Engineer: The target is the archaeal 50S ribosomal protein L38e.

Target sequence: MEVEIKEVNIMPEEITDVEKFLEIAKTRASECRIKKSGEHVKIKLRTPSKLYTLKTDSAHAEEILKQIEIEHIEM

Starting nanobody, numbered sequentially along the chain: QVQLAETGGGLVQPGGARTLSCAASESISSMLAIGWYRQAPGKPRELVAEIYRSGRLNYGDSLKGRFTISRDNAANTVNLQMNNLAPEDTALYYCNAMLESYDYLVSYWGQGTQVTVSS

Structure prediction before any mutation:
Amino acid sequence: MEVEIKEVNIMPEEITDVEKFLEIAKTRASECRIKKSGEHVKIKLRTPSKLYTLKTDSAHAEEILKQIEIEHIEM
Amino acid sequence: QVQLAETGGGLVQPGGARTLSCAASESISSMLAIGWYRQAPGKPRELVAEIYRSGRLNYGDSLKGRFTISRDNAANTVNLQMNNLAPEDTALYYCNAMLESYDYLVSYWGQGTQVTVSS
Repeated sequence: MEVEIKEVNIMPEEITDVEKFLEIAKTRASECRIKKSGEHVKIKLRTPSKLYTLKTDSAHAEEILKQIEIEHIEM
Repeated sequence: QVQLAETGGGLVQPGGARTLSCAASESISSMLAIGWYRQAPGKPRELVAEIYRSGRLNYGDSLKGRFTISRDNAANTVNLQMNNLAPEDTALYYCNAMLESYDYLVSYWGQGTQVTVSS
């Protein structure tokens, strides 16, 4: 039973625009979580209104994360 | 699907300059990011420079402003001007492109071009 996986009334919004994702991380995000799955990495930004998710490969995930100042929490 | 071909590598003397070029099989103006990474023997691959679609630049921390990246949409190339080269710049330089594939970002890599700075 996996109750902690989803919050009521909040759906992840998938985003592919890296520059917008970085702006959200800088201006609105309170938490940055990382989930690695095989060759893919998901970076999740929690904001007051939405949970934003960017999915990419490990090389680009590393570079994106270097530009995110808030603490990175591995899942 | 995307093919990247690096040119411009070779042997160079310390203090010298060199321009690397990467030709892409798809339009670089549509890529989310395109740029250069490098890997020296025994070291992890590191970012040298990249250009986001908007034109925003991102340079690697260790380069101290000696390198300049630019793109030429008409020639469909991304170029790396390297100045004041030192032996520590010896590495295999890779072109990399980041594209959107529906719900995630995908990377394409070139085969790399060797830059060797004589000691």

Analyst: All structures and binding effects here are computed predictions, not experimental measurements.

Engineer: The first mutant is Y52→F. In the binder's CDR2, Y52 rests against target V18 and E19 and hydrogen-bonds to Q67. What happens?

Analyst: It is predicted to bind more weakly than the starting design, and no reliable binding arrangement emerges. Phenylalanine keeps the ring but lacks the hydroxyl, which suggests that the bond to target Q67 matters.

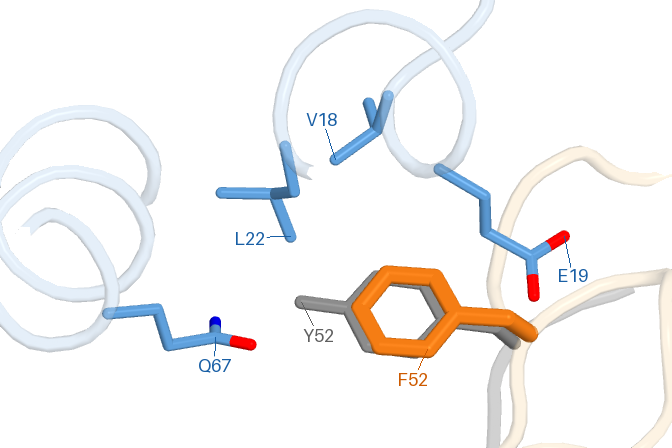
Y52→F beside target V18, E19, L22 and Q67, with the old side chain gray, the new one orange and target residues blue. Throughout, dashed lines are the polar contacts of just the one model drawn; the text counts only contacts that most of the models share.

Engineer: What about S107→D in CDR3? The serine hydrogen-bonds to target D57 and H60.

Analyst: Computed binding goes down, and the binder's placement is uncertain. A likely cause is that aspartate brings a negative charge up against target D57, where a neutral hydroxyl can donate a hydrogen bond.

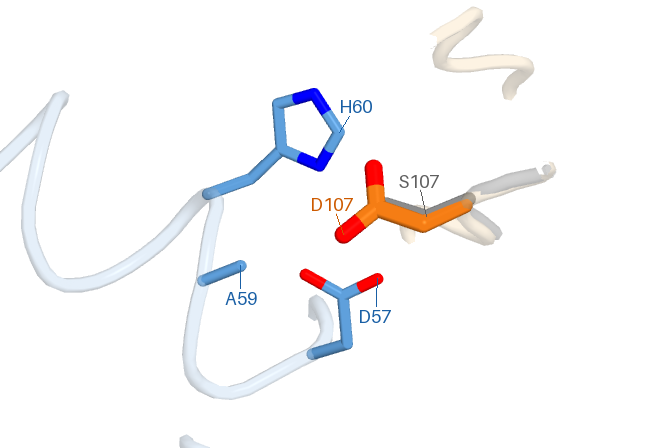
S107→D laid onto the earlier design's pose, near target D57, A59 and H60.

Engineer: Y52→K puts a positive charge in place of the ring that touches target V18, E19 and Q67. How does it do?

Analyst: It ranks lower, with no dependable pose, so the starting design stays. Any attraction to target E19 apparently fails to make up for the lost ring and hydroxyl.

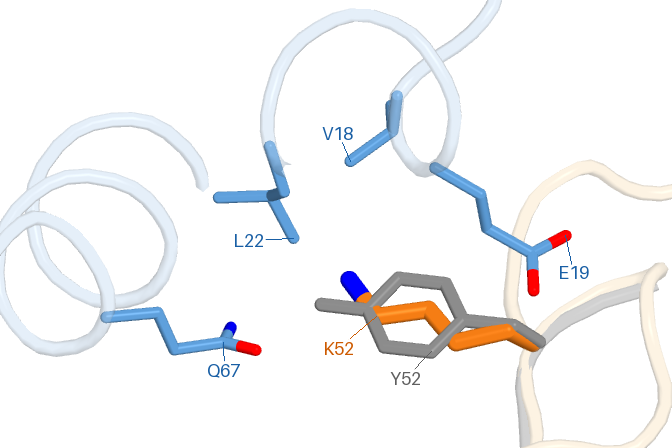
Y52→K overlaid on the earlier pose, with target V18, E19, L22 and Q67.

Engineer: In CDR3, E100 lies against target T16 and hydrogen-bonds to it. What does E100→S do?

Analyst: It is predicted to bind more tightly and becomes the best design so far. Serine keeps the hydrogen bond to T16 without the packing. The benefit may come from shedding a flexible, negative side chain near a target stretch that includes acidic E14 and D17.

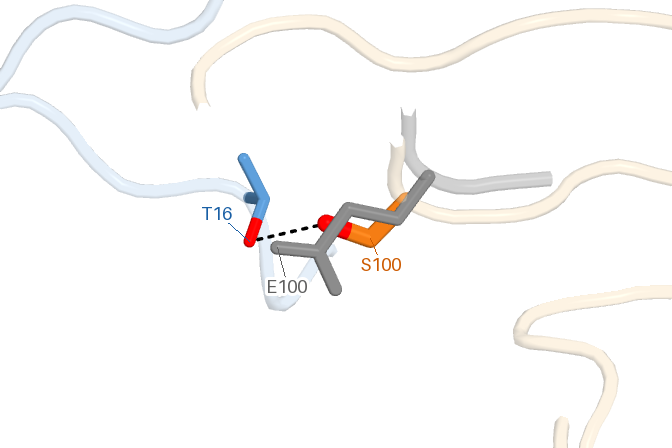
E100→S next to target T16.

Engineer: On that design, take Y102→R with L105→P, both in CDR3. Y102 only grazes target T16. L105 nestles against target T16, L54 and T56, and its backbone hydrogen-bonds to that of K55.

Analyst: The pair is expected to reduce affinity, and its contacts cannot be assigned reliably. Proline lacks both a backbone amide hydrogen and leucine's reach, so it could disturb pairing with the target strand. The arginine may contribute too.

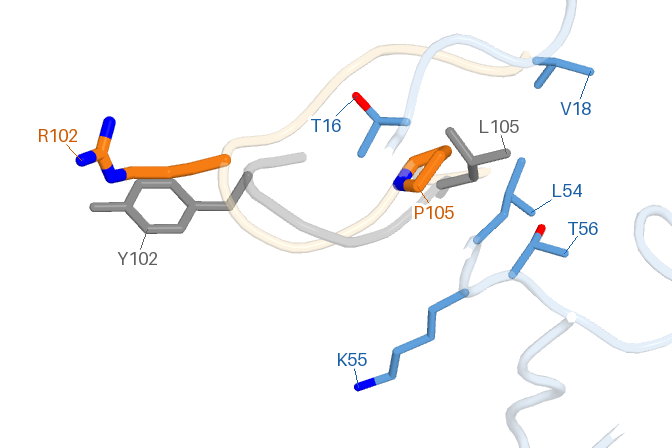
L105→P and Y102→R placed on the earlier pose, with target T16, V18, L54, K55 and T56.

Engineer: And S54→I in CDR2? The serine hydrogen-bonds to target E19 through both backbone and side chain.

Analyst: Computed binding drops sharply, leaving no convincing pose. Isoleucine is bulky and nonpolar, and it probably crowds the spot where the loop's backbone approaches E19.

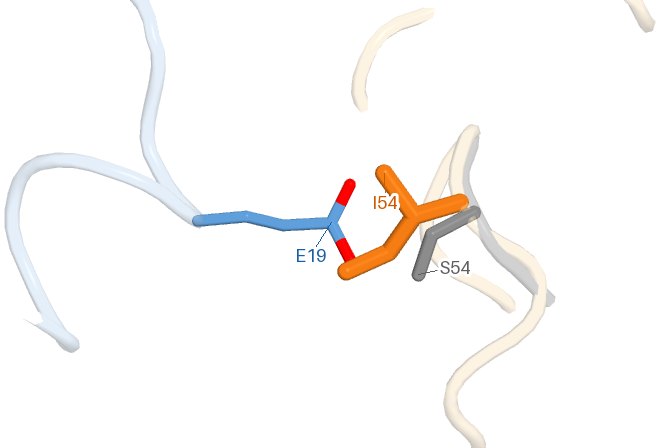
S54→I superimposed on the earlier pose beside target E19.

Engineer: Another CDR3 mutant combines D103→K and S107→H. D103 sits near the similarly charged target E14, while S107 bonds to target D57 and H60.

Analyst: It ranks far lower, and how it would dock is unclear. Reversing the charge near E14 looks helpful on paper, but histidine may be too large for the serine's place. The two effects cannot be separated here.

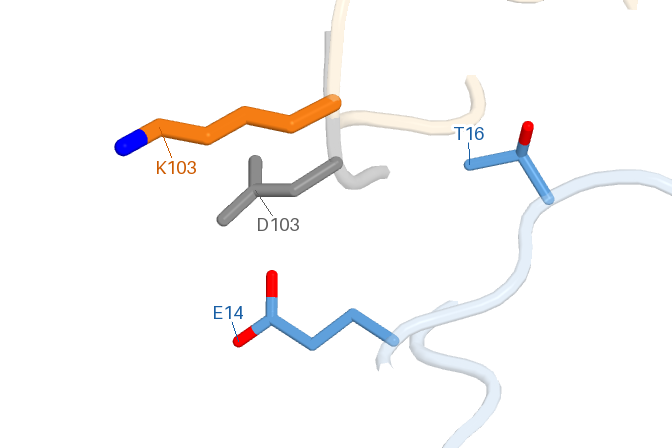
D103→K laid onto the earlier pose, near target E14 and T16.

Engineer: In the best design so far, M98 of CDR3 touches target V18 and H60. How does M98→L fare?

Analyst: It is predicted to bind much more tightly, and is carried forward with E100→S. Leucine packs against H60, while binder S100 trades its hydrogen bond to target T16 for packing. These contacts do not explain so large a gain, though leucine's lower flexibility may help.

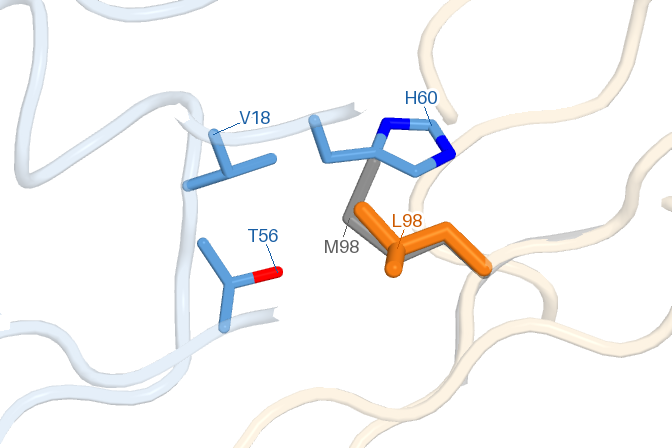
M98→L among target V18, T56 and H60.

Engineer: Y104 in CDR3 leans on target K55. What comes of Y104→R?

Analyst: It is predicted to diminish binding greatly. Arginine hydrogen-bonds to target H40 and lies against H40 and K55, but brings its positive charge close to that lysine. Binder Y52 also loses touch with target V18, and binder S107 loses its bond to target H60. Repulsion and these losses plausibly outweigh the new bond.

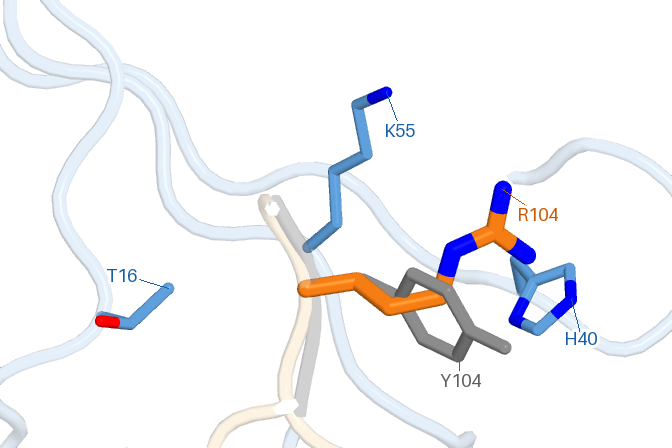
Y104→R with target T16, H40 and K55.

Engineer: What about L98→V, shortening the side chain that rests on target H60?

Analyst: Computed binding goes far down, so leucine stays. Valine still touches H60, but binder N96 and S107 both lose their hydrogen bonds to it. The shape of residue 98 seems to govern how its polar neighbors meet the histidine, with leucine fitting better than either methionine or valine.

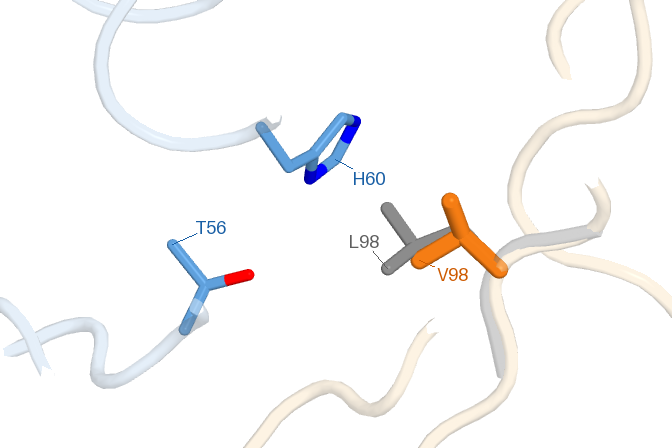
L98→V near target T56 and H60.

Engineer: Y52→T offers a hydroxyl on a smaller side chain, where tyrosine meets target V18, E19 and Q67. What is the result?

Analyst: It is predicted to bind far more weakly, with no trustworthy pose. Threonine is probably too short to cover V18 and E19 while also reaching Q67.

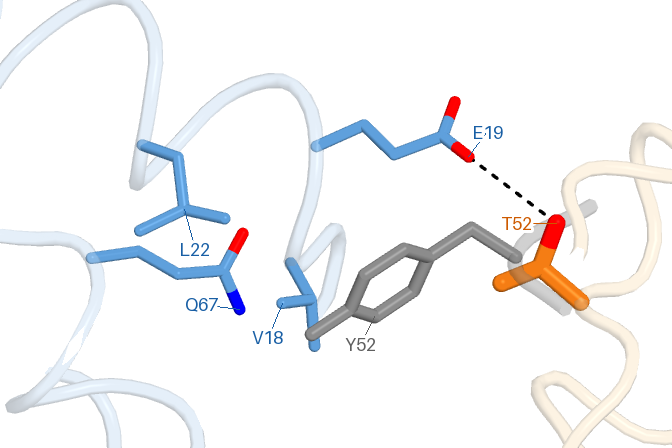
Y52→T beside target V18, E19, L22 and Q67.

Engineer: Consider Y52→P together with D103→P. The tyrosine has those same contacts, and the aspartate still lies near target E14.

Analyst: This mutant ranks much lower and cannot be placed with confidence. It removes a possible repulsion, but also the tyrosine's ring and hydroxyl, and either proline could distort its loop. Neither replacement can be blamed alone.

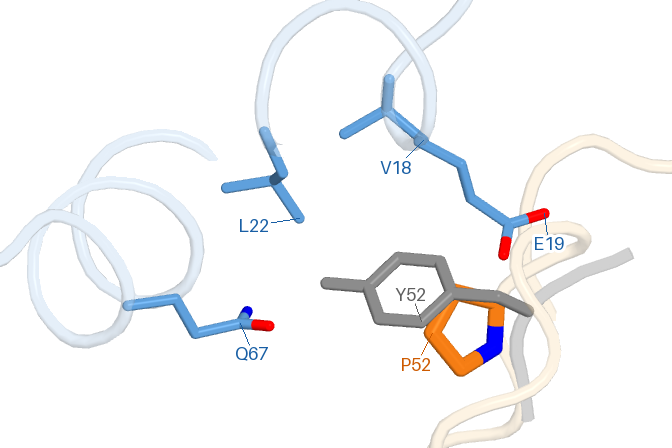
Y52→P overlaid on the earlier pose, with target V18, E19, L22 and Q67.

Engineer: In CDR1, L32 makes only glancing contact with target T16 and V18. What does L32→I do?

Analyst: It is expected to enhance affinity, and joins S100 and L98 in the best design so far. Isoleucine packs against V18, and binder S100 regains its hydrogen bond to target T16. Branching nearer the backbone likely puts nonpolar surface where the valine can meet it.

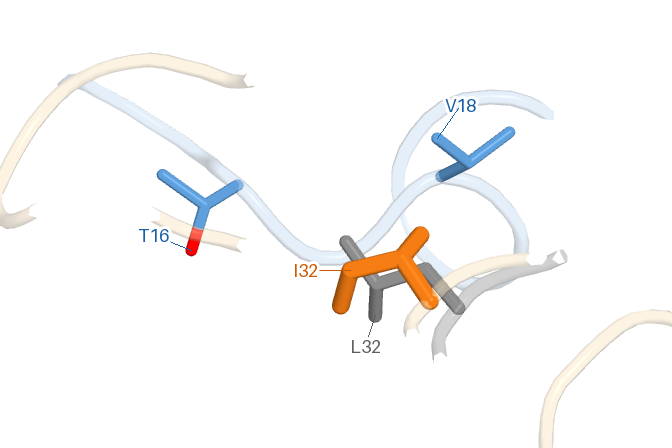
L32→I next to target T16 and V18.

Engineer: How about L105→T? The leucine contacts target T16, L54 and T56, with a backbone bond to K55.

Analyst: Computed binding falls steeply, and no clear binding mode appears. Threonine could in principle keep the backbone bond, so the loss suggests that leucine's larger nonpolar side chain matters. That would also fit the earlier mutant with proline here.

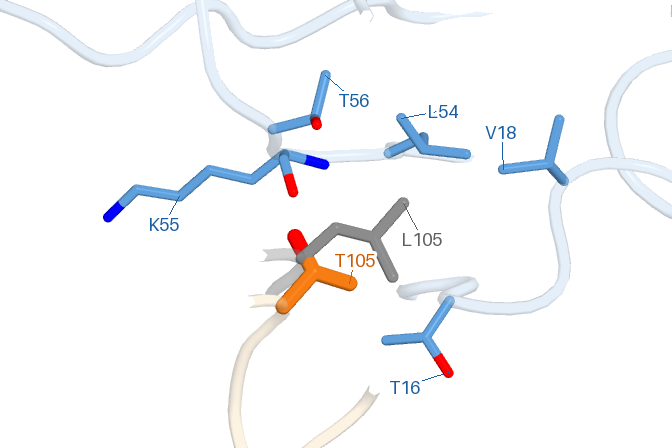
L105→T placed on the earlier pose, with target T16, V18, L54, K55 and T56.

Engineer: Now take S54→G with Y102→G. S54 bonds to target E19 through backbone and side chain, and Y102 just brushes target T16.

Analyst: The pair is predicted to boost binding, and both are kept. G54 retains the backbone bond to E19, binder G55 adds another, and G102 still hardly meets T16. Binder E50 gains a hydrogen bond to target H60 while nearing acidic target E63, and binder S100 loses its bond to T16. Glycine may let CDR2 settle around E19, consistent with isoleucine crowding it, but neither replacement is tested alone.

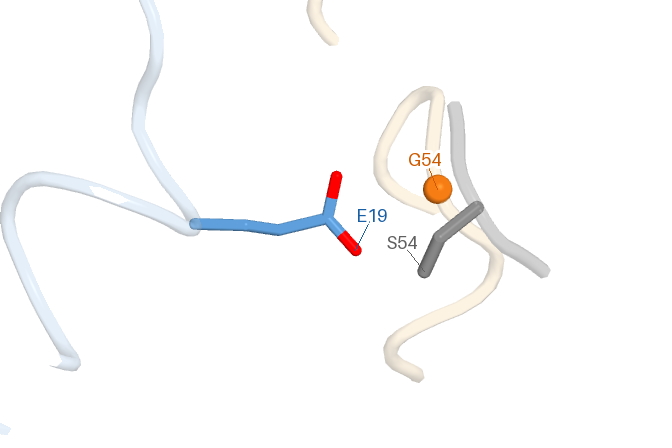
S54→G beside target E19.

Engineer: That leaves E50 of CDR2 bonded to target H60 and close to the like charge of E63. What happens with E50→K?

Analyst: It is predicted to bind much more weakly. Lysine forms a salt bridge with E63 but gives up the H60 bond. Binder Y37 leaves target A59 to touch and hydrogen-bond to E63, while binder Y52 and N58 lose their bonds to target Q67 and E63, respectively. The new charge pair seems to cost more in surrounding contacts than it returns.

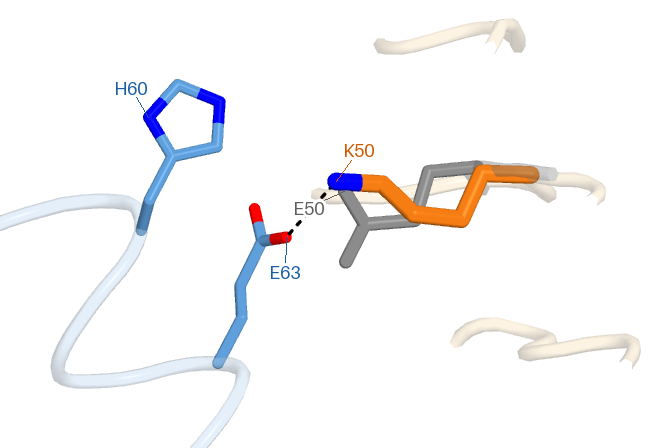
E50→K with target H60 and E63.

Engineer: And Y52→R, where the tyrosine covers target V18 and E19 and bonds to Q67?

Analyst: It ranks far lower. Binder R52 and R56 both form salt bridges with E19, but the tyrosine's packing and Q67 bond are gone. Binder I32 also loses target V18, and binder E50 loses its bond to target H60 and its closeness to E63. As with lysine, charge appears a poor substitute for the ring and hydroxyl.

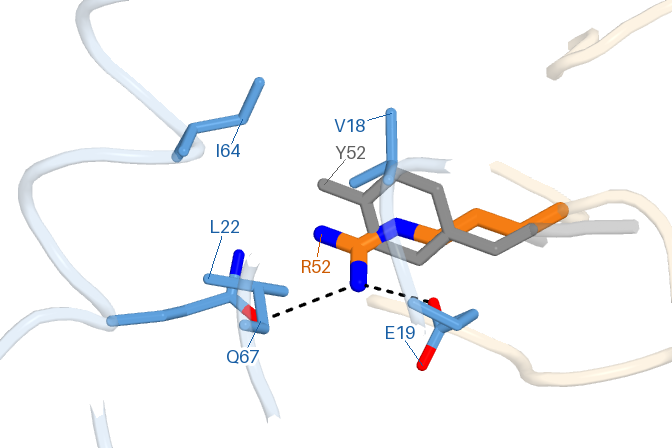
Y52→R among target V18, E19, L22, I64 and Q67.

Engineer: Which design is best overall?

Analyst: The one carrying L32→I, S54→G, M98→L, E100→S and Y102→G. It is predicted to bind far more tightly than the start, and its interface is modelled with confidence.

Final sequence: QVQLAETGGGLVQPGGARTLSCAASESISSMIAIGWYRQAPGKPRELVAEIYRGGRLNYGDSLKGRFTISRDNAANTVNLQMNNLAPEDTALYYCNALLSSGDYLVSYWGQGTQVTVSS

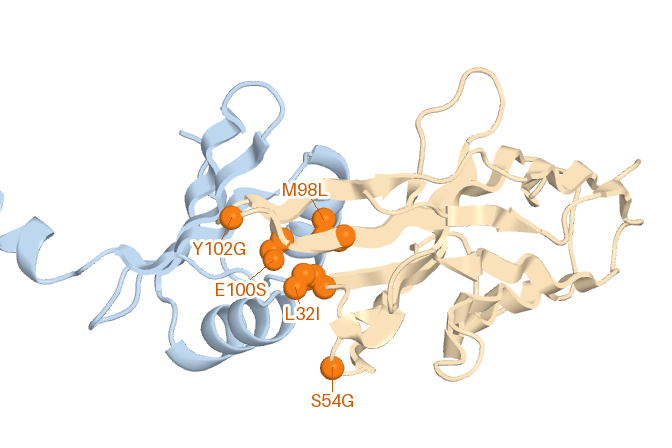
The whole final complex, with the target pale blue, the binder pale orange and side chains that differ from the start as orange spheres.

Engineer: What does this target want from a binder?

Analyst: Around target V18, E19 and Q67, the predictions favor tyrosine at binder position 52, supplying both ring and hydroxyl, and isoleucine at 32 against V18. They favor a small residue at 54, where the backbone of binder G54, G55 and R56 bonds to E19.

At target H60, they favor leucine at binder position 98, surrounded by hydrogen bonds from E50, N96 and a small, neutral S107. Along the target strand from L54 to T56, they favor the binder's aromatic Y104 and nonpolar L105 with its backbone pairing. Near target T16, serine is preferred to glutamate at binder position 100.

The predictions argue against bulk at binder position 54, shorter side chains at 98 or 105, negative charge at 107 and positive charge at 104. Loop prolines also fare poorly, though they appear only in paired replacements. Avoid gaining a salt bridge at 50 or 52 at the expense of existing contacts: even on this acidic surface, computed binding favors close fit and preserved hydrogen bonds over added positive charge.